# Side-chain edits in a minibinder against ribosomal-protein-alanine acetyltransferase

The target was ribosomal-protein-alanine acetyltransferase from Lactobacillales.

Target sequence: MTTIAPLTQNNAELIANTWHYDGIYNFYDMSSDPEDYEEILSPKLRANHYFQVVAEGQLTGFFMVEPTDQPSIVEVGLGMKPSLTDQGKGQQFVQLILAFVNTHYHPETVIFDVAEFNIRAQTCYRNLGFMPVKRHWQATNGGQYPFVEMQLILNTDSDHH

Starting binder sequence: MDVKFVLPFNNLEDFEEYFKGDFTPEEKEKIKEKFLELMKEIEEGKYSSKDPEKQFEFFQELL

Predicted starting complex, target first:
């Protein structure tokens, strides 16, 4: 059984302090960016935006849903447990999060903002119907790095009122 | 739909543990008031304690 819940402080601390990715992907360690590190560790800064994914009693990942200045558009960020990456489970993990976001937020558009070097994530998102819409430089990890904004347009399900 | 949203708290003790941290006392009191109202409504039978949509709605309105 898989559940989604608000990210707990214990799991936030576990993620922030022990989740380390291999090679270039250590760019995504929460400890690599002081602002991300502070945000995930603060219950107040997490607000109601951060969620954990637990499968078979194991923490498998987390995600956040950020509002934008357009109420029908949400930005999503996510991370899988490092030991589960590169095992062909990424697309299923993203699909689960998208289904949750569609069911509870009913957005017209979902945004992923992806580091340009991260071809693995970009390929995964393209396979799910996301399209790159623009490139930009992002202040993160103490510097400026090229990112690709990818969007998925969701149609409103007529069975949801 | 293959996955359920659950709150990590269903009583006051777990609620206070979840919200311990960098909230001000005033903020904690407001959040606690909303939680106690939810628990009263569940006790009165207005909502199931296991309704995922109500739990999600509550969490979104809490903060």
């Amino acid at each position: 059984m898989t559940t989604i819940a608000p990210l707990t402080q214990n799991n936030a601390e576990l993620i922030a302090n022990t989740w380390h990715y291999d090679g270039i992907y250590n760019f995504y360690d929460m400890s690599s960016d002081p602002e991300d590190y502070e945000e995930i560790l603060s219950p107040k800064l997490r607000a109601n935006h951060y969620f954990q994914v637990v499968a078979e009693g194991q923490l498998t990942g987390f995600f956040m849903v950020e509002p934008t200045d357009q109420p029908s558009i949400v930005e999503v960020g996510l991370g899988m447990k490092p030991s589960l990456t590169d095992q062909g489970k990424g697309q299923q993990f993203v699909q689960l999060i998208l289904a949750f976001v569609n069911t509870h937020y009913h957005p017209e558009t979902v945004i992923f903002d992806v580091a340009e070097f991260n071809i693995r994530a970009q390929t995964c998102y393209r396979n799910l119907g996301f399209m790159p819409v623009k490139r930009h430089w992002q202040a993160t990890n103490g510097g400026q790095y090229p990112f690709v904004e990818m969007q998925l347009i969701l149609n409103t399900d007529s069975d949801h009122h | 739909m293959d996955v359920k949203f659950v709150l990590p708290f269903n009583n006051l003790e777990d609620f206070e543990e979840y919200f311990k941290g960098d909230f001000t006392p005033e903020e904690k009191e407001k959040i606690k008031e909303k939680f106690l109202e939810l628990m009263k409504e569940i006790e009165e039978g207005k909502y199931s304690s296991k309704d995922p949509e109500k739990q999600f709605e509550f969490f979104q309105e809490l903060l």

All structures and outcomes described here were predicted by computation, and none was measured.

## The binder strand, the aromatic patch and target K44

Trial 1 made the edit K4Q in the binder's strand, where K4 formed a backbone hydrogen bond with target I4. The variant ranked about level with the starting design and was not kept. Q4 retained that bond, added backbone pairing with target T2 and lay against target M1. Strand pairing uses main-chain atoms, which may explain why either long polar side chain served.

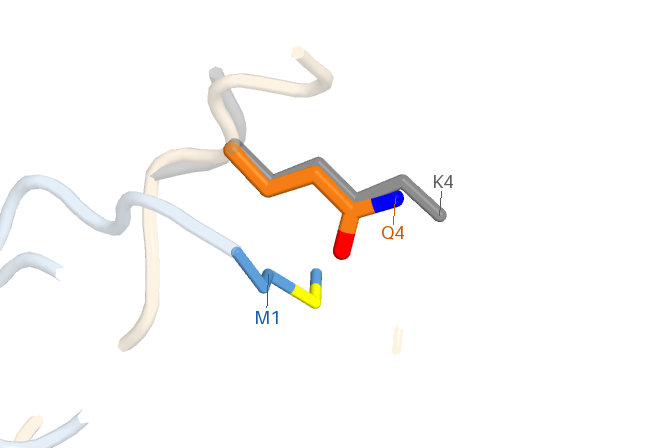
Binder edit K4Q near target M1, with the old side chain in gray, the new one in orange and the target residue in blue. These views use one predicted model apiece and draw its polar contacts as dashes; the text counts only contacts that most of the models share.

Trial 2 tested F5M at the next strand position, where the binder's ring rested against target I4, A5, P6, F51 and F100. It scored below the starting design. M5 still reached target P6, F51 and F100 and made a backbone hydrogen bond to H104, but it lost I4 and A5, and binder K4 no longer paired with I4. A flexible methionine probably braced the strand less well than a flat ring.

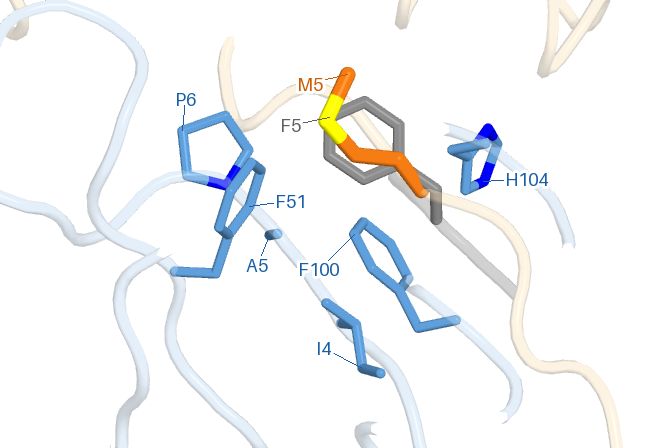
Binder edit F5M with target I4, A5, P6, F51, F100 and H104.

In trial 3, F56L changed a helix 3 residue that sat against an aromatic patch formed by target F51, F100, H104 and Y105. The calculation strongly disfavored the edit, and the binder could no longer be placed reliably on the target. Leucine is hydrophobic but smaller and not flat, so the patch likely needed the broad face of a ring.

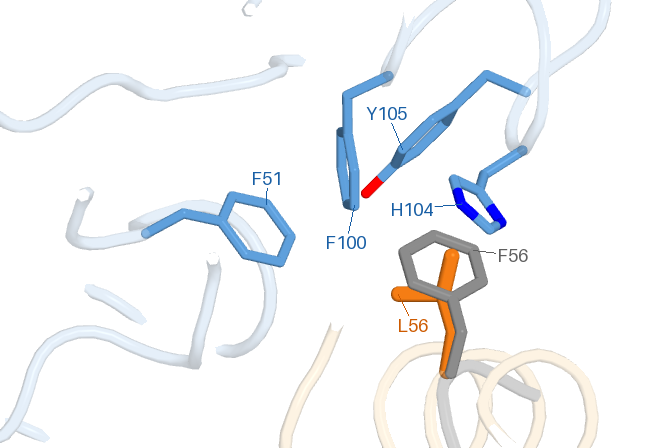
Binder edit F56L with target F51, F100, H104 and Y105.

Trial 4 introduced E27D in helix 2, where binder E27 formed a salt bridge with target K44. The variant ranked lower, leaving the starting sequence as the best design so far. D27 made only marginal contact with the lysine. Aspartate carries the same charge but is one methylene shorter, which suggests that reach mattered here.

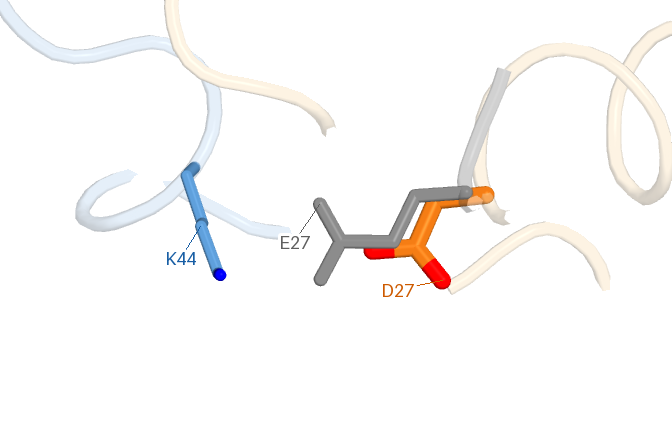
Binder edit E27D beside target K44.

## The binder helices and C terminus

Trial 5 combined Y18F/P52S/L63F. Binder Y18, in helix 1, lay against target P6 and T8 and hydrogen-bonded to the backbone of target L7. Binder P52, in helix 3, had no persistent target contact, and the terminal L63 touched target A47 and N48. The combination scored far above the starting design and became the best design so far.

F18 kept the contacts with target P6 and T8 without the hydroxyl, S52 remained off the interface, and F63 met the same residues as the leucine had. Binder Q60 lost a hydrogen bond to the backbone of target N48. Better nonpolar packing at 18 or 63, or a change in helix 3 after removal of the proline, could have contributed, but no edit was tested alone.

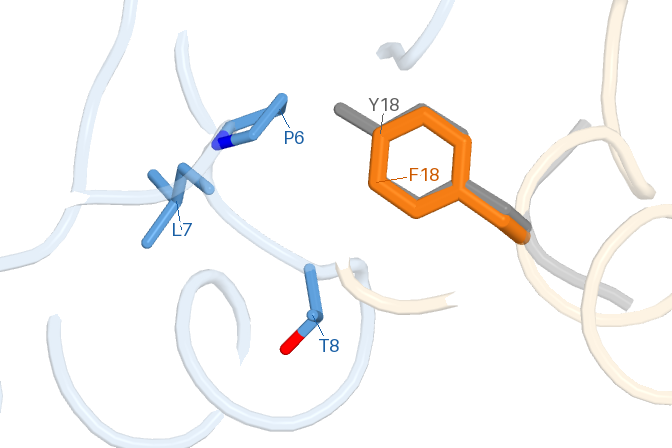
Binder edit Y18F with target P6, L7 and T8.

Trial 6 added L38Y at a helix 2 position that did not consistently touch the target. The calculation favored it over the best design so far, and it was carried forward. Y38 had no lasting target contact either, so the interface contacts did not explain the gain.

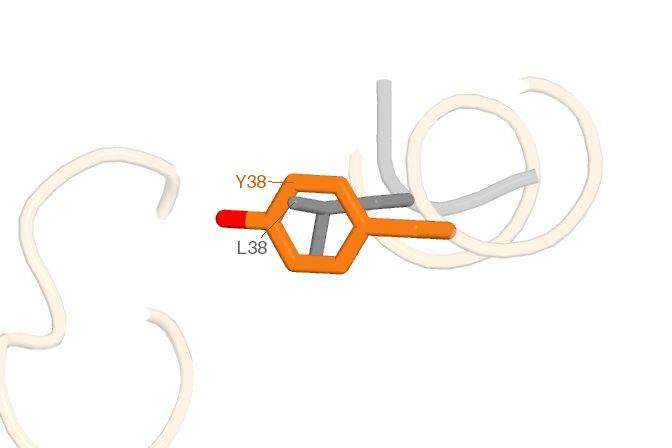
Binder edit L38Y, with no target residue near enough to be drawn.

Trial 7 applied K4E/E27N/F59L. Binder K4 paired with the backbone of target I4, E27 formed the salt bridge with target K44, and F59 in helix 3 rested on target P6 and N48. This variant ranked far lower than the best design so far, and the prediction gave no dependable bound arrangement. Charge reversal on the strand, loss of the acid facing K44 and removal of a ring were all plausible causes that could not be separated.

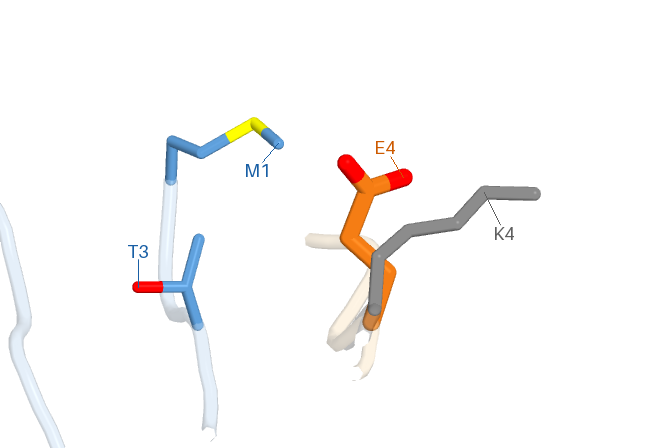
Binder edit K4E with target M1 and T3.

## The strand and loops around target P6

Trial 8 made the edit F5Y, at the strand residue that contacted target I4, A5, P6, F51 and F100. It ranked higher than the best design so far and was retained. Y5 kept all those partners except A5. Elsewhere, binder K4 gained backbone pairing with target T2, binder L7 met target P6, and binder Q60 recovered its bond to the backbone of target N48. The new hydroxyl showed no hydrogen bond to the target, so the benefit may have come from keeping a ring while subtly reseating the binder.

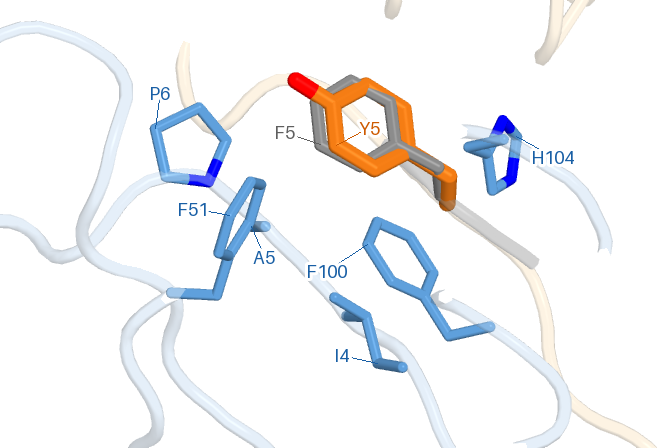
Binder edit F5Y with target I4, A5, P6, F51, F100 and H104.

In trial 9, L7Y replaced a binder loop leucine that leaned on target P6. The result scored below the best design so far. Y7 still touched P6, but binder Y5 lost target P6 and F51 while picking up H104. Binder P8 also lost target T8, although binder F59 gained target F51. The bulkier loop residue seemed to displace Y5 from its favored position.

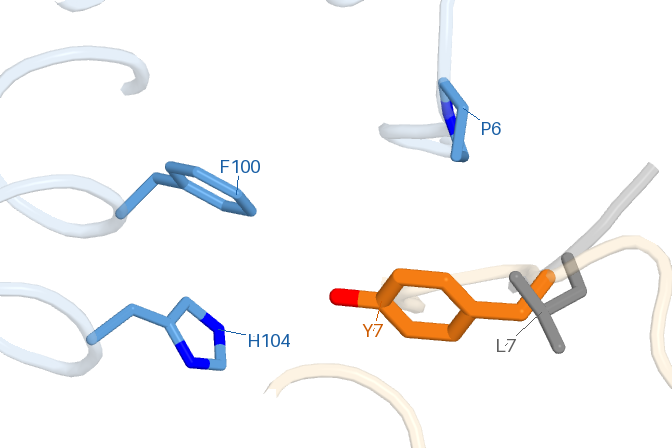
Binder edit L7Y with target P6, F100 and H104.

Trial 10 brought together V6D/F18V/D22M. Binder V6 made a backbone hydrogen bond with target I4, and F18 covered target P6, L7 and T8. The binder loop residue D22 lay against target S42 and K44, hydrogen-bonding to the serine and to the lysine's backbone. The set was heavily disfavored by the calculation.

D6 preserved the backbone bond, but V18 had no sustained target contact and M22 touched only target P43. The neighboring binder residue F23 came away from target P43 and K44. The smaller side chain at 18 and the missing hydrogen bonds at 22 may together have loosened this side of the interface, and a cost from D6 could not be excluded.

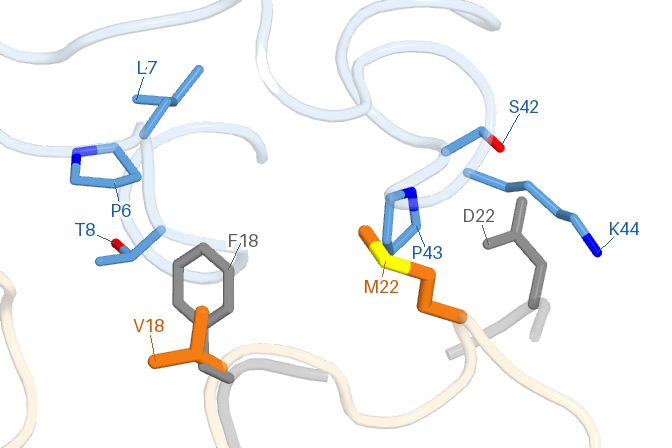
Binder edits D22M and F18V with target P6, L7, T8, S42, P43 and K44.

## Helix 3 and the surface at target N48 and H104

Trial 11 tested E53Q in helix 3, where binder E53 only grazed target H104. The ranking was essentially unchanged, and E53 stayed in the best design so far. Q53 formed a hydrogen bond to the histidine. Such a bond may bring little net benefit when both partners could otherwise bond to water.

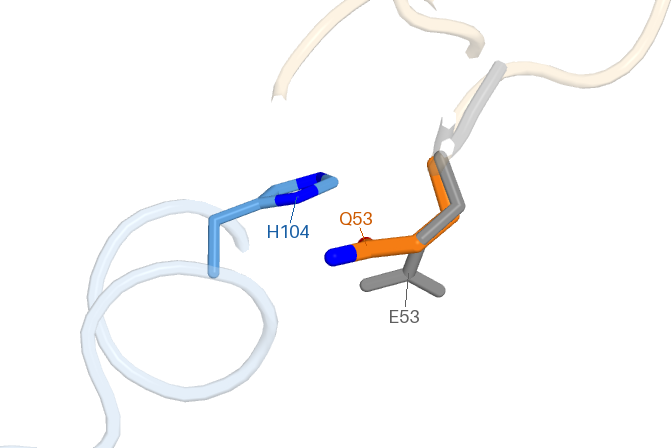
Binder edit E53Q beside target H104.

Trial 12, F18Y/F56W/F63L, restored the starting residues at 18 and 63 and enlarged the ring at 56. Binder F18 had contacted target P6, L7 and T8, F56 the aromatic patch, and F63 target A47 and N48. The variant ranked lower than the best design so far.

W56 met the same patch residues, and Y18 again bonded to the backbone of target L7. L63 no longer held a stable contact, and binder Q60 lost its bond to the backbone of target N48. The result was consistent with a preference for phenylalanine at 18 or 63, but the tryptophan could also have been responsible.

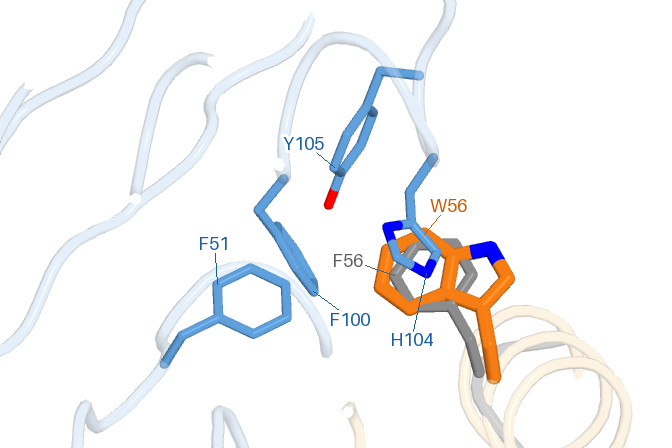
Binder edit F56W with target F51, F100, H104 and Y105.

In trial 13, Q60L altered a helix 3 glutamine that lay against target N48. Its side chain hydrogen-bonded to the N48 backbone and to target Y105, and its own backbone also bonded to N48. The calculation disfavored the edit. L60 kept the packing and the bond from its backbone but lost those made by the amide, which probably accounted for the decline.

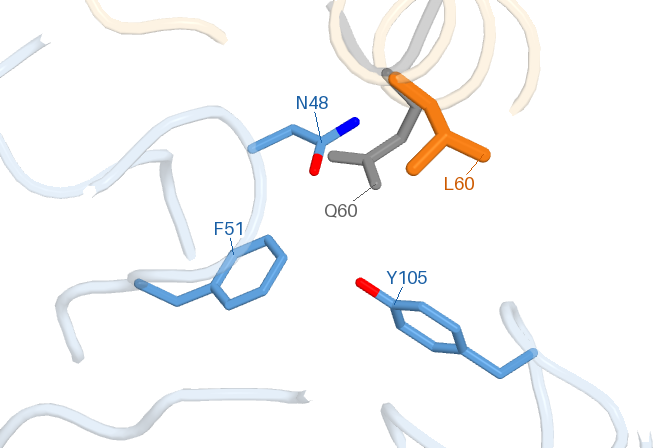
Binder edit Q60L with target N48, F51 and Y105.

## The target's N-terminal segment and K44

Trial 14 introduced Y5K, where the binder's tyrosine rested against target I4, P6, F51 and F100. It scored far below the best design so far, and the position of the binder on the target became uncertain. Lysine likely fitted poorly because it removed the ring and brought a charge to a nonpolar surface.

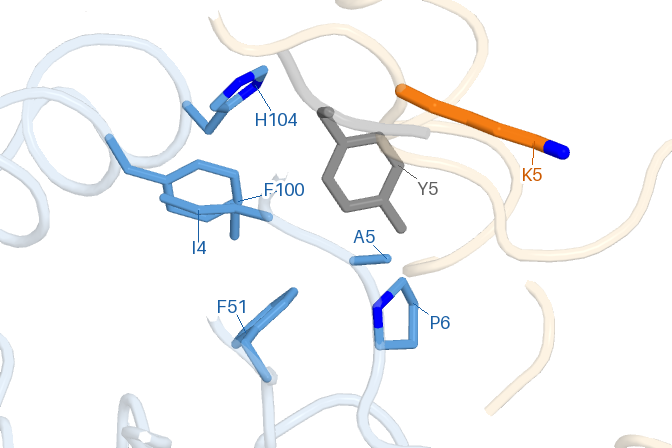
Binder edit Y5K with target I4, A5, P6, F51, F100 and H104.

Trial 15 combined Y5I/F23E/E53N. Binder Y5 occupied that same nonpolar surface, F23 lay on target P43 and K44, and E53 brushed target H104. The design ranked far lower. I5 contacted target P6, F100 and H104, with a backbone bond to H104, but missed I4 and F51. E23 and N53 made only glancing contacts.

Binder K4 also lost its pairing with target T2 and I4, and binder V3 exchanged target T2 for A99 and F100. The disturbed pairing resembled that seen with F5M, suggesting again that a ring at 5 held the strand in place, although the other edits may have shared the cost.

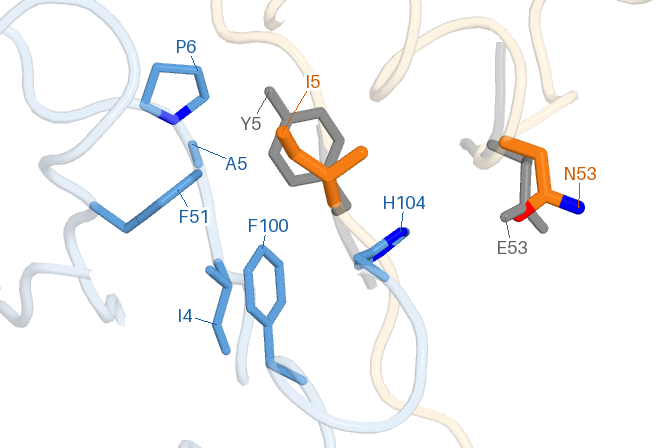
Binder edits Y5I and E53N with target I4, A5, P6, F51, F100 and H104.

Trial 16 made the edit E27L at the binder's salt bridge with target K44. The variant scored below the best design so far. L27 found no consistent partner on the target. Together with E27D, this suggested that the position needed both a negative charge and enough length to bring it to the lysine.

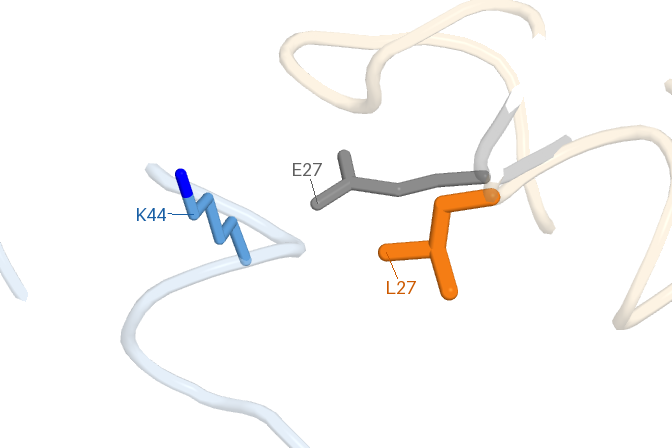
Binder edit E27L beside target K44.

In trial 17, F18D replaced the helix 1 ring that covered target P6, L7 and T8. The calculation disfavored it by a wide margin. D18 touched target T8 and Q9 and bonded to the Q9 backbone, leaving P6 and L7. Binder P8 gained target A5, while binder D22 lost its bond to the backbone of target K44. The new polar contact apparently could not replace the ring's nonpolar packing.

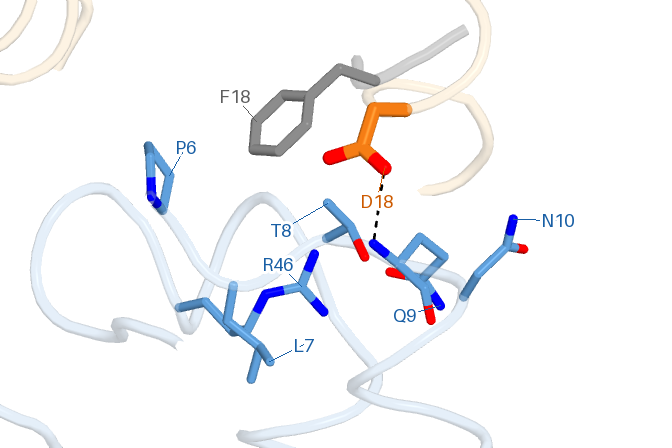
Binder edit F18D with target P6, L7, T8, Q9, N10 and R46.

Trial 18 applied M1Y/K4Y/E27W. Binder M1 rested on target Q95 and L96, K4 paired with the backbones of target T2 and I4, and E27 bridged to target K44. The combination ranked far lower than the best design so far and yielded no reliable model of the complex. Removal of the salt bridge probably contributed, given the single edits at 27, but the added rings may have carried costs of their own.

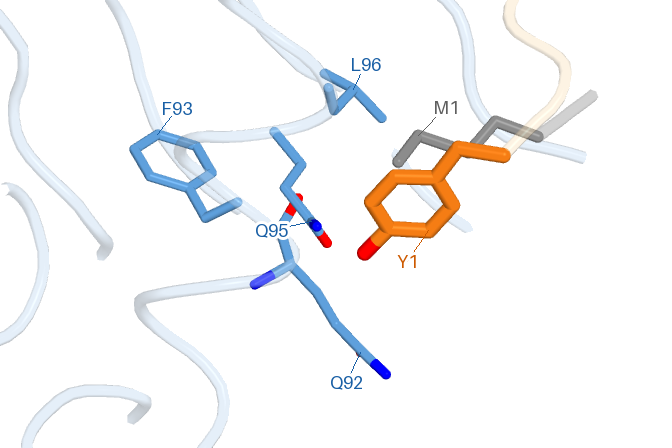
Binder edit M1Y with target Q92, F93, Q95 and L96.

## The interface as a whole

The best design overall came from trial 8 and carried F5Y/Y18F/L38Y/P52S/L63F. It ranked far higher than the starting design, and its interface was predicted with confidence.

Final binder sequence: MDVKYVLPFNNLEDFEEFFKGDFTPEEKEKIKEKFLEYMKEIEEGKYSSKDSEKQFEFFQELF

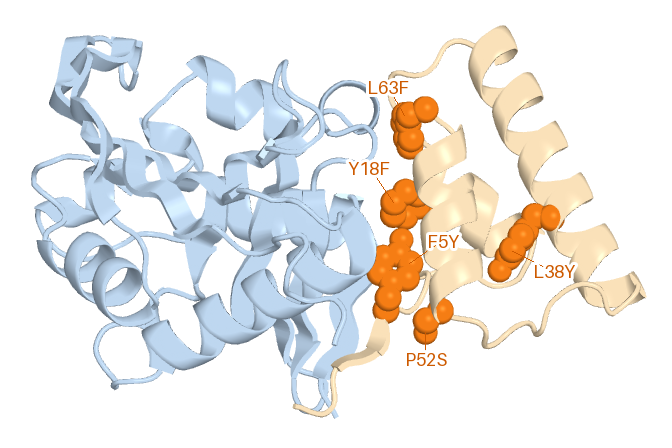
The whole final complex, with the target in pale blue, the binder in pale orange and the side chains that differ from the start as orange spheres.

The predictions favored a binder that paired its strand with the backbone of target T2 and I4 and placed aromatic rings at positions 5, 18 and 56. At binder position 5, against target I4, P6, F51 and F100, tyrosine ranked above phenylalanine, whereas methionine and especially lysine were disfavored. Phenylalanine at 56 suited the patch of target F51, F100, H104 and Y105 far better than leucine. At 18, it suited target P6, L7 and T8 far better than aspartate. The preference for F18 over tyrosine, like those for binder S52 and F63, rested only on combined edits, and Y38 helped without an evident target contact.

Around these rings, the calculation favored polar side chains matched to their partners: glutamate at 27 for target K44, and glutamine at 60 for target N48 and Y105. Binder D22 and F23 by target S42 to K44, and F59 on target P6 and N48, also appeared worth keeping, though none was changed alone. The predictions argued against shrinking or charging the central rings, placing a bulky tyrosine at binder position 7, shortening or neutralizing the acid at 27, and trading the amide at 60 for a nonpolar side chain.